The target is a DUF4248 domain-containing protein from Bacteroides pyogenes.

Target sequence: MKTLTTYEINGFKPFSELAKEYFPNYATTSASAKRMRKDIQKNAVLRAELEAAHYTMQTTMLSPEMQRIIYKHWGMPKMRLALT

Starting nanobody, numbered sequentially along the chain: QVQLVESGGGLVQAGGSLRLSCTASGRTSSILLMAWFRQAPGKEREFLATVMWSDGSTYYMDSVKGRFTISRDKGKNTVYLQMDSLKPEDTAVYYCTAELRDERSKGYWGQGTQVTVSS

Here is the predicted structure of the unmutated complex.
Amino acid sequence: MKTLTTYEINGFKPFSELAKEYFPNYATTSASAKRMRKDIQKNAVLRAELEAAHYTMQTTMLSPEMQRIIYKHWGMPKMRLALT
Amino acid sequence: QVQLVESGGGLVQAGGSLRLSCTASGRTSSILLMAWFRQAPGKEREFLATVMWSDGSTYYMDSVKGRFTISRDKGKNTVYLQMDSLKPEDTAVYYCTAELRDERSKGYWGQGTQVTVSS
Repeated sequence: MKTLTTYEINGFKPFSELAKEYFPNYATTSASAKRMRKDIQKNAVLRAELEAAHYTMQTTMLSPEMQRIIYKHWGMPKMRLALT
Repeated sequence: QVQLVESGGGLVQAGGSLRLSCTASGRTSSILLMAWFRQAPGKEREFLATVMWSDGSTYYMDSVKGRFTISRDKGKNTVYLQMDSLKPEDTAVYYCTAELRDERSKGYWGQGTQVTVSS
């Protein structure tokens, strides 16, 4: 069993940087960001929690709380958790 | 697939309490979290609270924090919403939702249960 309660969060993080970590196989960082916003938009609970933390479709810098919310729903990006 | 069935709604006087239940069936071993929403007539659906299935950690909207308590019983595949100090503005259809692991953009919804708070 993997615990997802331990996260490395060091202040604000660019949305596009986290998006590239979750979706590394896109040709551009912009494409990764577009995919991540699409996945957020389609997940009603994730979207609602993020909006309560003041996320919008124009958010480019993720607060620590926004990062924790995303990690709760999706787990840490694959490099750290090595989900095979 | 997961199927969700809510129960526990009804008519209650202001200041009263209700406990809603939602039981999941199907691929329940894959549940990541469950949540409650509500929708009052003429309004958009409103998120209320989430519980993480593995460790029971919770998140609440400010509008219900301190009055509503979400909890789960993993053995019964059931999430609860304890609603205290009910107000007429809490009148709505309450919906249970579930999110499965590895399904970033898909959620499952119950049919809803009516809660009516009279003054």

All structures and changes in binding described here are computed predictions, not measurements.

The first variant carries K106L in CDR3. The starting design has no reliable pose, so the lysine has no assignable contacts. Predicted binding is reduced. The leucine variant also lacks a dependable pose, leaving the cost of exchanging a charge for a hydrocarbon unexplained. The starting design remains the template, the best design so far and the one to which new mutations are added.

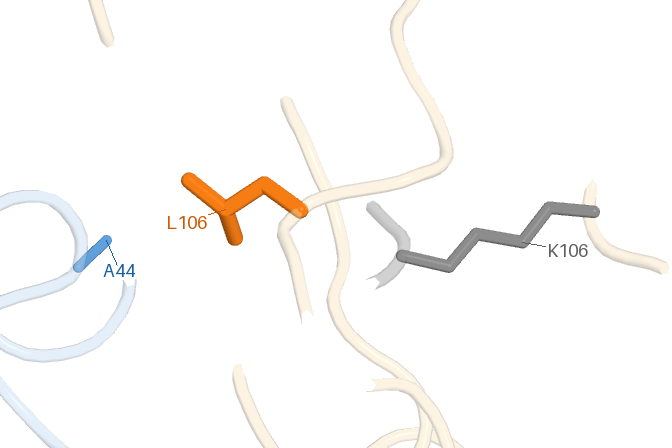
K106L near target A44, with the old side chain in gray, the new one in orange and target residues in blue. Throughout, dashed lines are the polar contacts of just the one model drawn; the text follows the consensus of the predictions, so the two can differ.

D55I and Y59F remove a carboxylate and a hydroxyl from CDR2, where the template's contacts are likewise unknown. The pair is predicted to impair binding and is dropped. No clear pose emerges to show why.

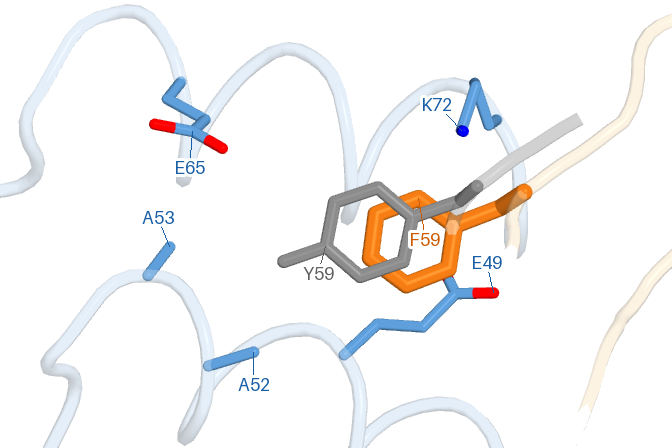
Y59F with target E49, A52, E65 and K72.

Y59F alone, again replacing a tyrosine with no known partner, is predicted to improve binding greatly and enters the template. The nanobody now adopts a defined pose, yet F59 makes no consistent contact with the target, so contacts do not explain the gain. By comparison, D55I appears responsible for the preceding loss.

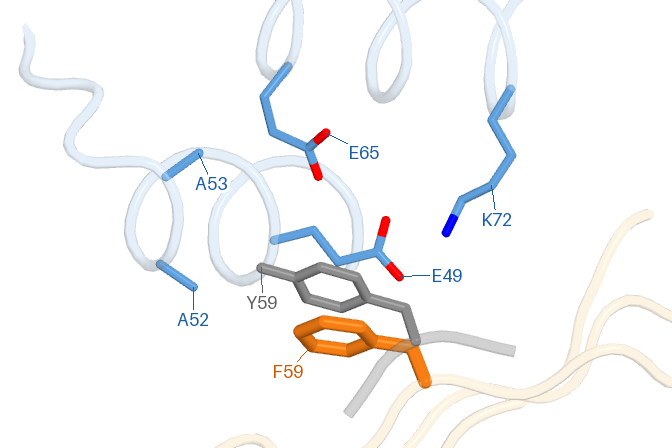
Y59F alongside target E49, A52, A53 and K72.

E99V replaces a CDR3 glutamate that hydrogen-bonds to target N43 and H73 and rests against the latter. Predicted binding is sharply reduced, and the mutation is discarded. The pose becomes uncertain, probably because valine offers these polar side chains no hydrogen-bonding partner.

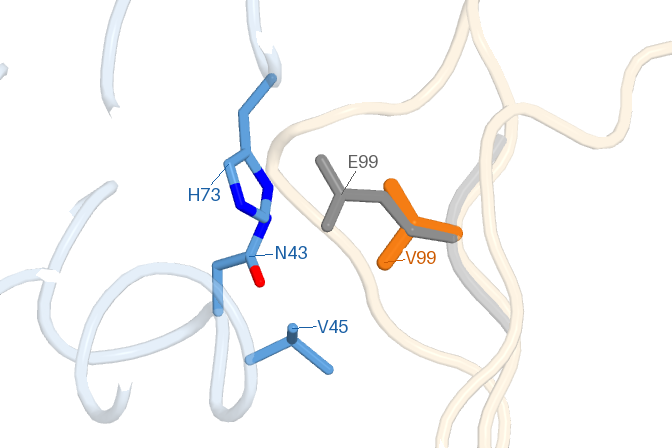
E99V with target N43, V45 and H73.

E99Q neutralizes the same glutamate, while R104S shortens a CDR3 residue that lies against target W74 and forms backbone hydrogen bonds to target N43 and W74. Together they are expected to reduce affinity greatly, and neither is kept. No reliable pose remains. Serine retains the backbone groups but may be too short to cover the tryptophan, although E99Q could also contribute.

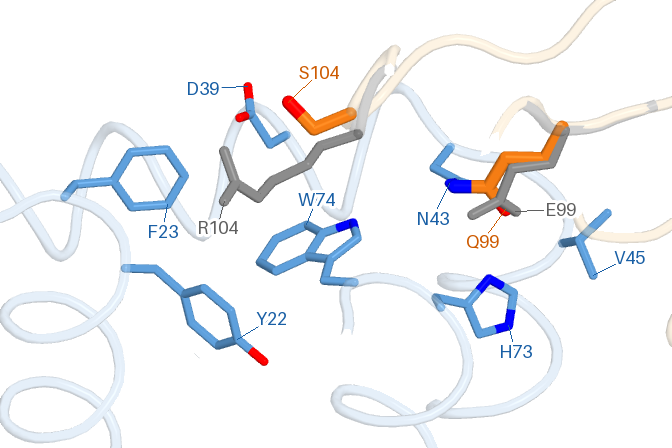
R104S and E99Q with target F23, N43, H73 and W74.

The next variant combines L33D, A35Y and S105G. Binder L33 and A35, in CDR1, both touch target V45, and S105 in CDR3 meets target D39 and K42. This variant is predicted to bind far worse, leaving the template unchanged. Its placement is unresolved; a charge and a bulky ring are both plausible misfits beside a hydrophobic valine.

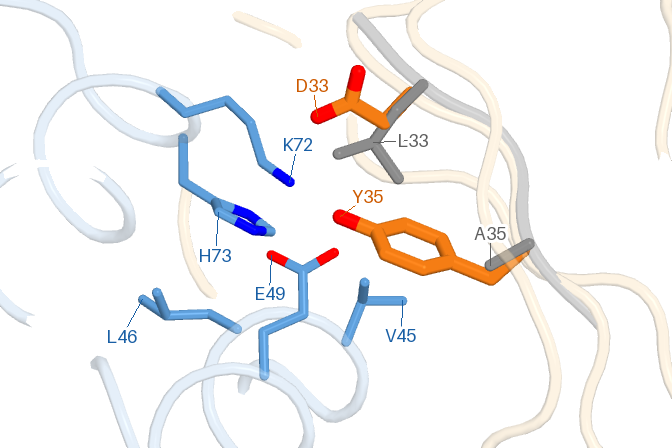
A35Y and L33D with target V45, E49 and H73.

S29F changes a CDR1 residue with no lasting target contact. It comes with E99T, replacing the partner of target N43 and H73, and S105G, removing the side chain beside target D39 and K42. Predicted binding is improved, and all three are carried forward. F29 stays off the interface, T99 only grazes target N43, and G105 brushes target K42 and N43. Binder R104 also loses its backbone hydrogen bond to target N43. These sparser contacts do not account for the improvement, which cannot be assigned to one mutation.

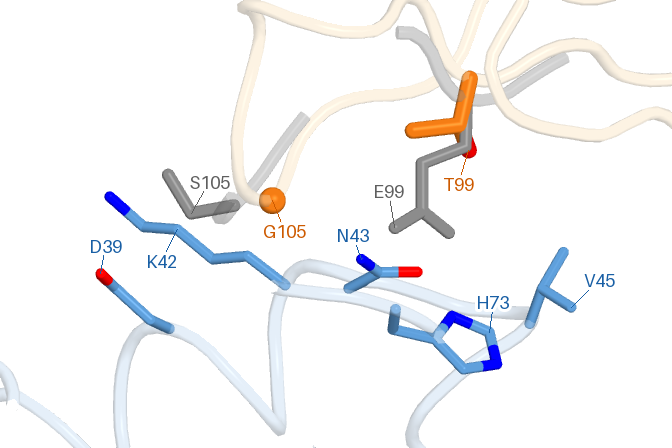
E99T and S105G with target D39, K42, N43 and H73.

F59Y, R104P and G105S are then introduced together. In this template F59 lies against target E49 and A52, R104 against target F23 and W74, and G105 lightly against target K42 and N43. The set is predicted to impair binding severely and is not retained. The pose is no longer dependable. Proline may distort CDR3 and give up aromatic contacts, while F59Y reverses an earlier gain.

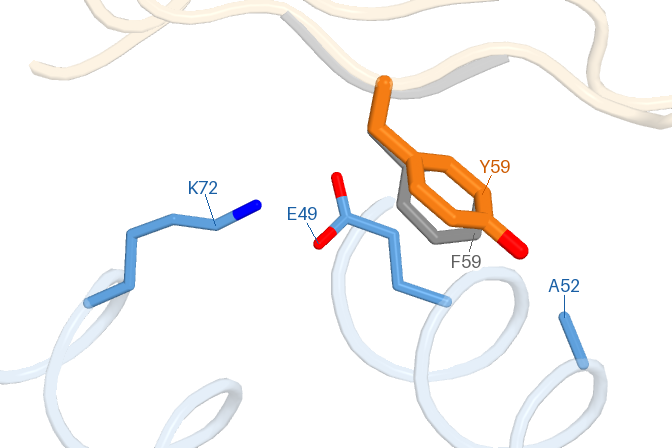
F59Y with target E49, A52 and K72.

G105S and G107N give side chains to two CDR3 glycines, the first skimming target K42 and N43, the second without a steady partner. The pair is expected to enhance affinity and joins the template. S105 again packs against target D39 and K42. N107 sits against target N43 and A44, hydrogen-bonding to N43 and to the backbone of A44. Binder R104 regains backbone hydrogen bonds to target N43 and W74, although binder T50 loses contact with target V45. Because an amide can both donate and accept hydrogen bonds, asparagine probably helps anchor the loop, but its share of the gain is not isolated.

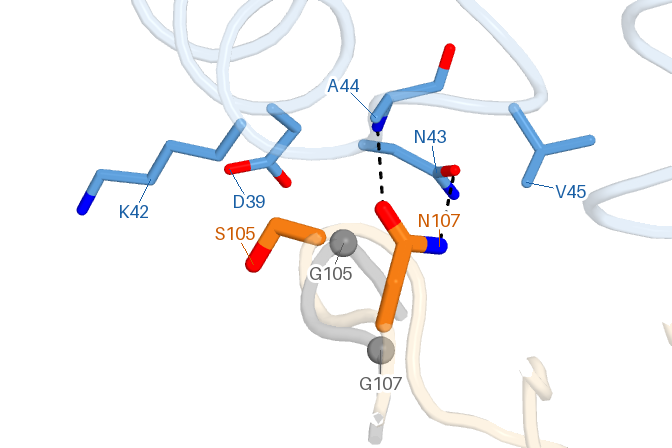
G105S and G107N with target D39, K42, N43 and A44.

L33V shortens the leucine touching target V45 and H73, and F59Y adds a hydroxyl to the ring beside target E49. The variant is predicted to bind worse, so the template stands. V33 scarcely reaches either partner, while Y59 still meets target E49. Binder F37 gains contact with target A48, but N107 loses its hydrogen bond to target N43. Looser packing at position 33 is a likely cause, and the tyrosine may add to it.

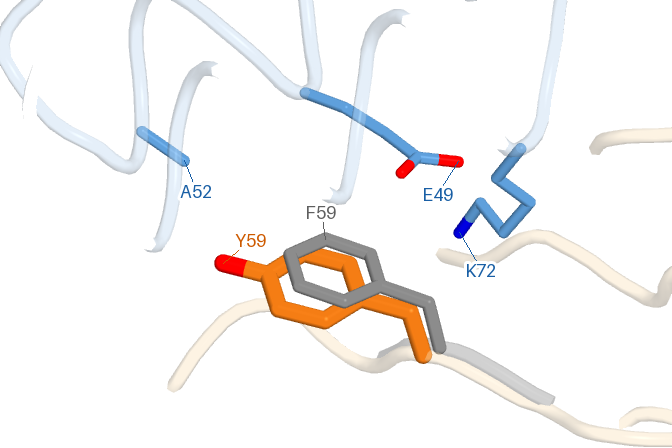
F59Y beside target E49, A52 and K72.

A35V, M52D and E103H alter, respectively, an alanine against target V45, a CDR2 methionine against target K72 and a CDR3 glutamate with no stable contact. Predicted binding is greatly reduced, and all three are dropped. Without a trustworthy pose the cause is uncertain. Valine may crowd target V45, and aspartate, despite its complementary charge, may poorly replace methionine's nonpolar contact with the lysine.

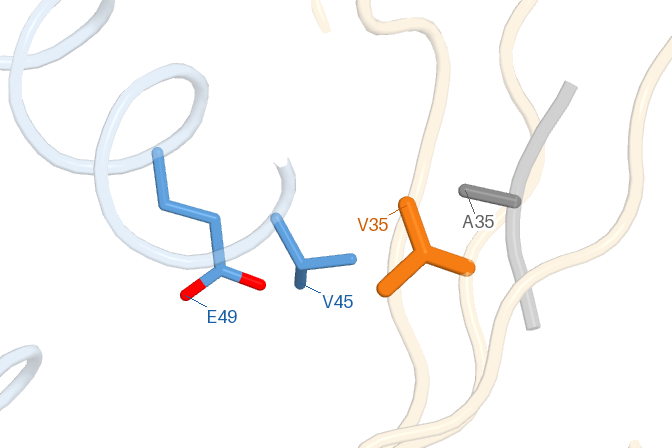
A35V with target V45 and E49.

L100G, S105A and N107Q all fall in CDR3. L100 has no regular target contact, S105 meets target D39 and K42, and N107 bonds to target N43 and A44. The combination is expected to reduce affinity substantially and is set aside. G100 remains out of contact, and A105 only brushes target N43. Q107 still touches target N43 and bonds to the A44 backbone, but loses the N43 hydrogen bond. Binder R104 loses its backbone bond to target W74, while T50 regains contact with target V45. The network seems sensitive to amide reach and to the serine hydroxyl, though glycine may also loosen the loop.

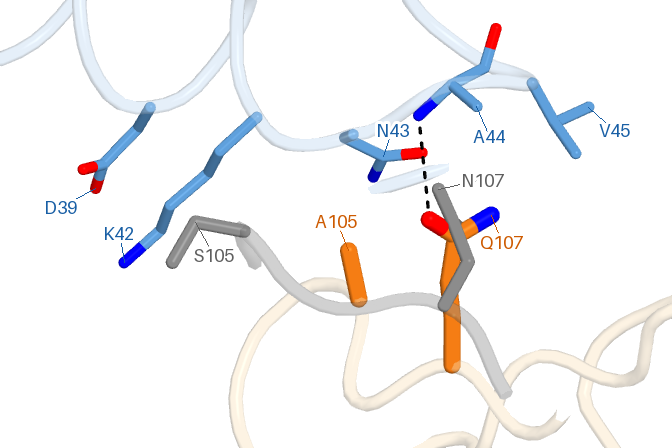
N107Q and S105A with target D39, K42, N43 and A44.

T99V replaces a threonine lightly touching target N43 and V45. Alongside it, S105N enlarges the residue at target D39 and K42, and N107R replaces the amide bonded to target N43 and A44. Predicted binding falls steeply, and the template is retained. No convincing pose is found. Larger side chains may not fit this closely bonded region, and valine removes a polar group at position 99.

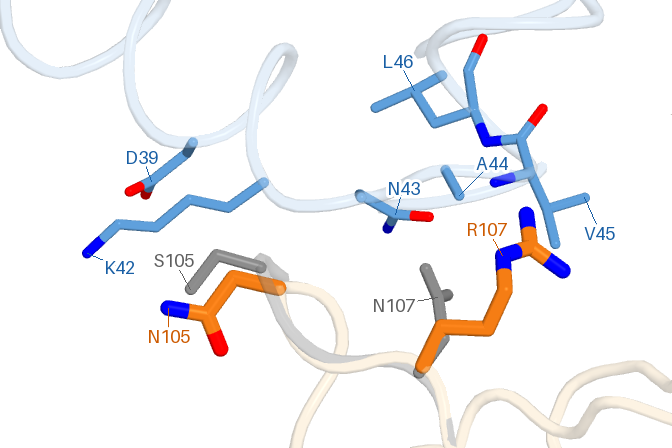
N107R and S105N with target D39, K42, N43 and A44.

T99I alone changes that same threonine at the edge of target N43 and V45. It is predicted to impair binding greatly and is not adopted. The nanobody shifts to a different pose, with I99 against target F12 and M61. As with valine, a purely hydrophobic side chain here seems unsuited to the original site, and isoleucine finds a nonpolar patch instead.

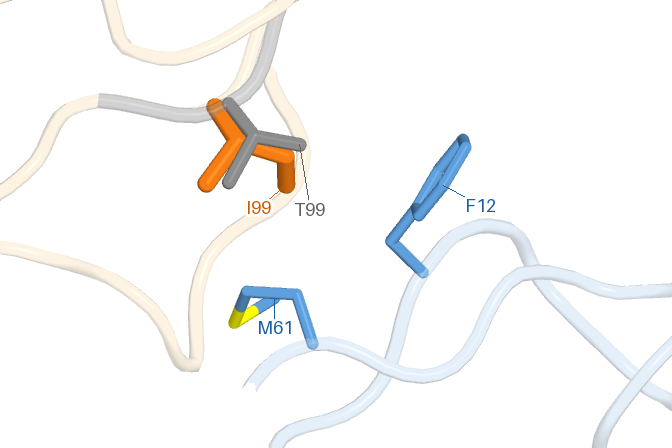
T99I with target F12 and M61.

L33F and R104H put aromatic rings in place of the leucine on target V45 and H73 and the arginine on target W74, whose backbone bonds to target N43 and W74. This variant is predicted to bind much worse and is discarded. Its pose is indeterminate; rigid rings may fit less readily than the flexible chains they replace.

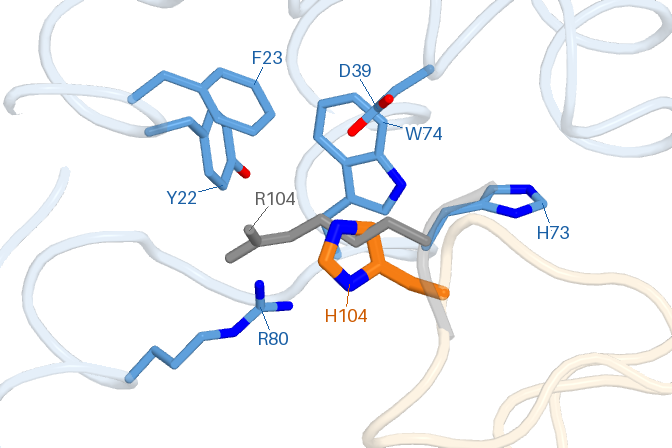
R104H with target Y22, F23, H73 and W74.

L33A and R104P replace the same two residues, the partners of target V45 and H73 and of target N43 and W74. A large reduction in affinity is expected, and neither mutation is kept. No pose can be trusted. Alanine probably leaves a gap over the valine, and proline, which constrains the backbone and lacks an amide hydrogen, may disrupt the loop's bonding.

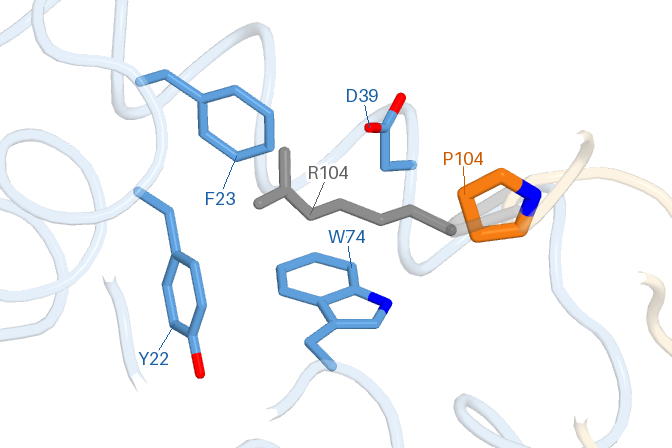
R104P with target Y22, F23, D39 and W74.

T97K lengthens and charges a CDR3 residue that just reaches target V45, while R104L replaces the arginine at target N43 and W74. Predicted binding is again greatly reduced, and the template is unchanged. The pose is unresolved. Lysine may be unwelcome beside the valine, or leucine may not reproduce arginine's fit against the tryptophan.

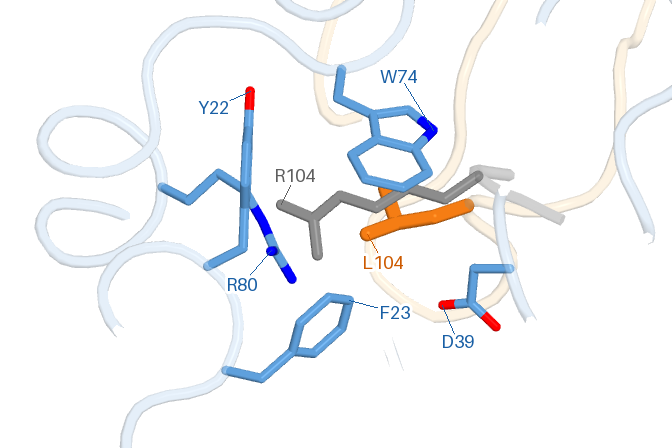
R104L with target F23, D39, W74 and R80.

The best design overall is the template established by G105S and G107N. It differs from the start by S29F, Y59F, E99T and G107N, has a confidently modelled interface and is predicted to bind far better.

Final sequence: QVQLVESGGGLVQAGGSLRLSCTASGRTFSILLMAWFRQAPGKEREFLATVMWSDGSTFYMDSVKGRFTISRDKGKNTVYLQMDSLKPEDTAVYYCTATLRDERSKNYWGQGTQVTVSS

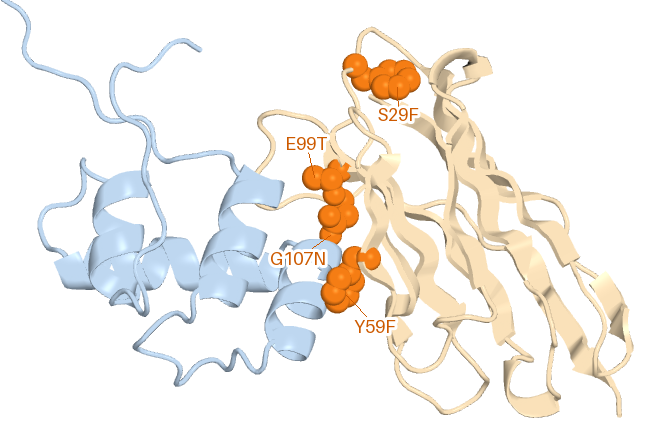
The final complex, with the target in pale blue, the binder in pale orange and side chains that differ from the start as orange spheres.

The predictions favor a binder that surrounds target A44 and V45 with close-fitting hydrophobic side chains: L33, A35 and framework F37 and W109. Binder L32 and L33 cover target H73, and M52 meets target K72. Along target A48, E49 and A52, binder F47, F59 and M61 supply packing and T50 hydrogen-bonds to E49. Phenylalanine is preferred to tyrosine at position 59, the only gain traced to a single mutation.

In CDR3, the predictions favor polar side chains of the right length: asparagine at 107 for target N43 and A44, a small serine at 105 beside target D39 and K42, and threonine or glutamate at 99. Arginine at 104 lies against target W74 and bonds through the backbone to target N43 and W74. The predictions argue against valine or isoleucine at 99 and isoleucine at 55. They also disfavor replacing L33 or R104, enlarging A35 or lengthening N107, although those changes are seen only alongside other mutations.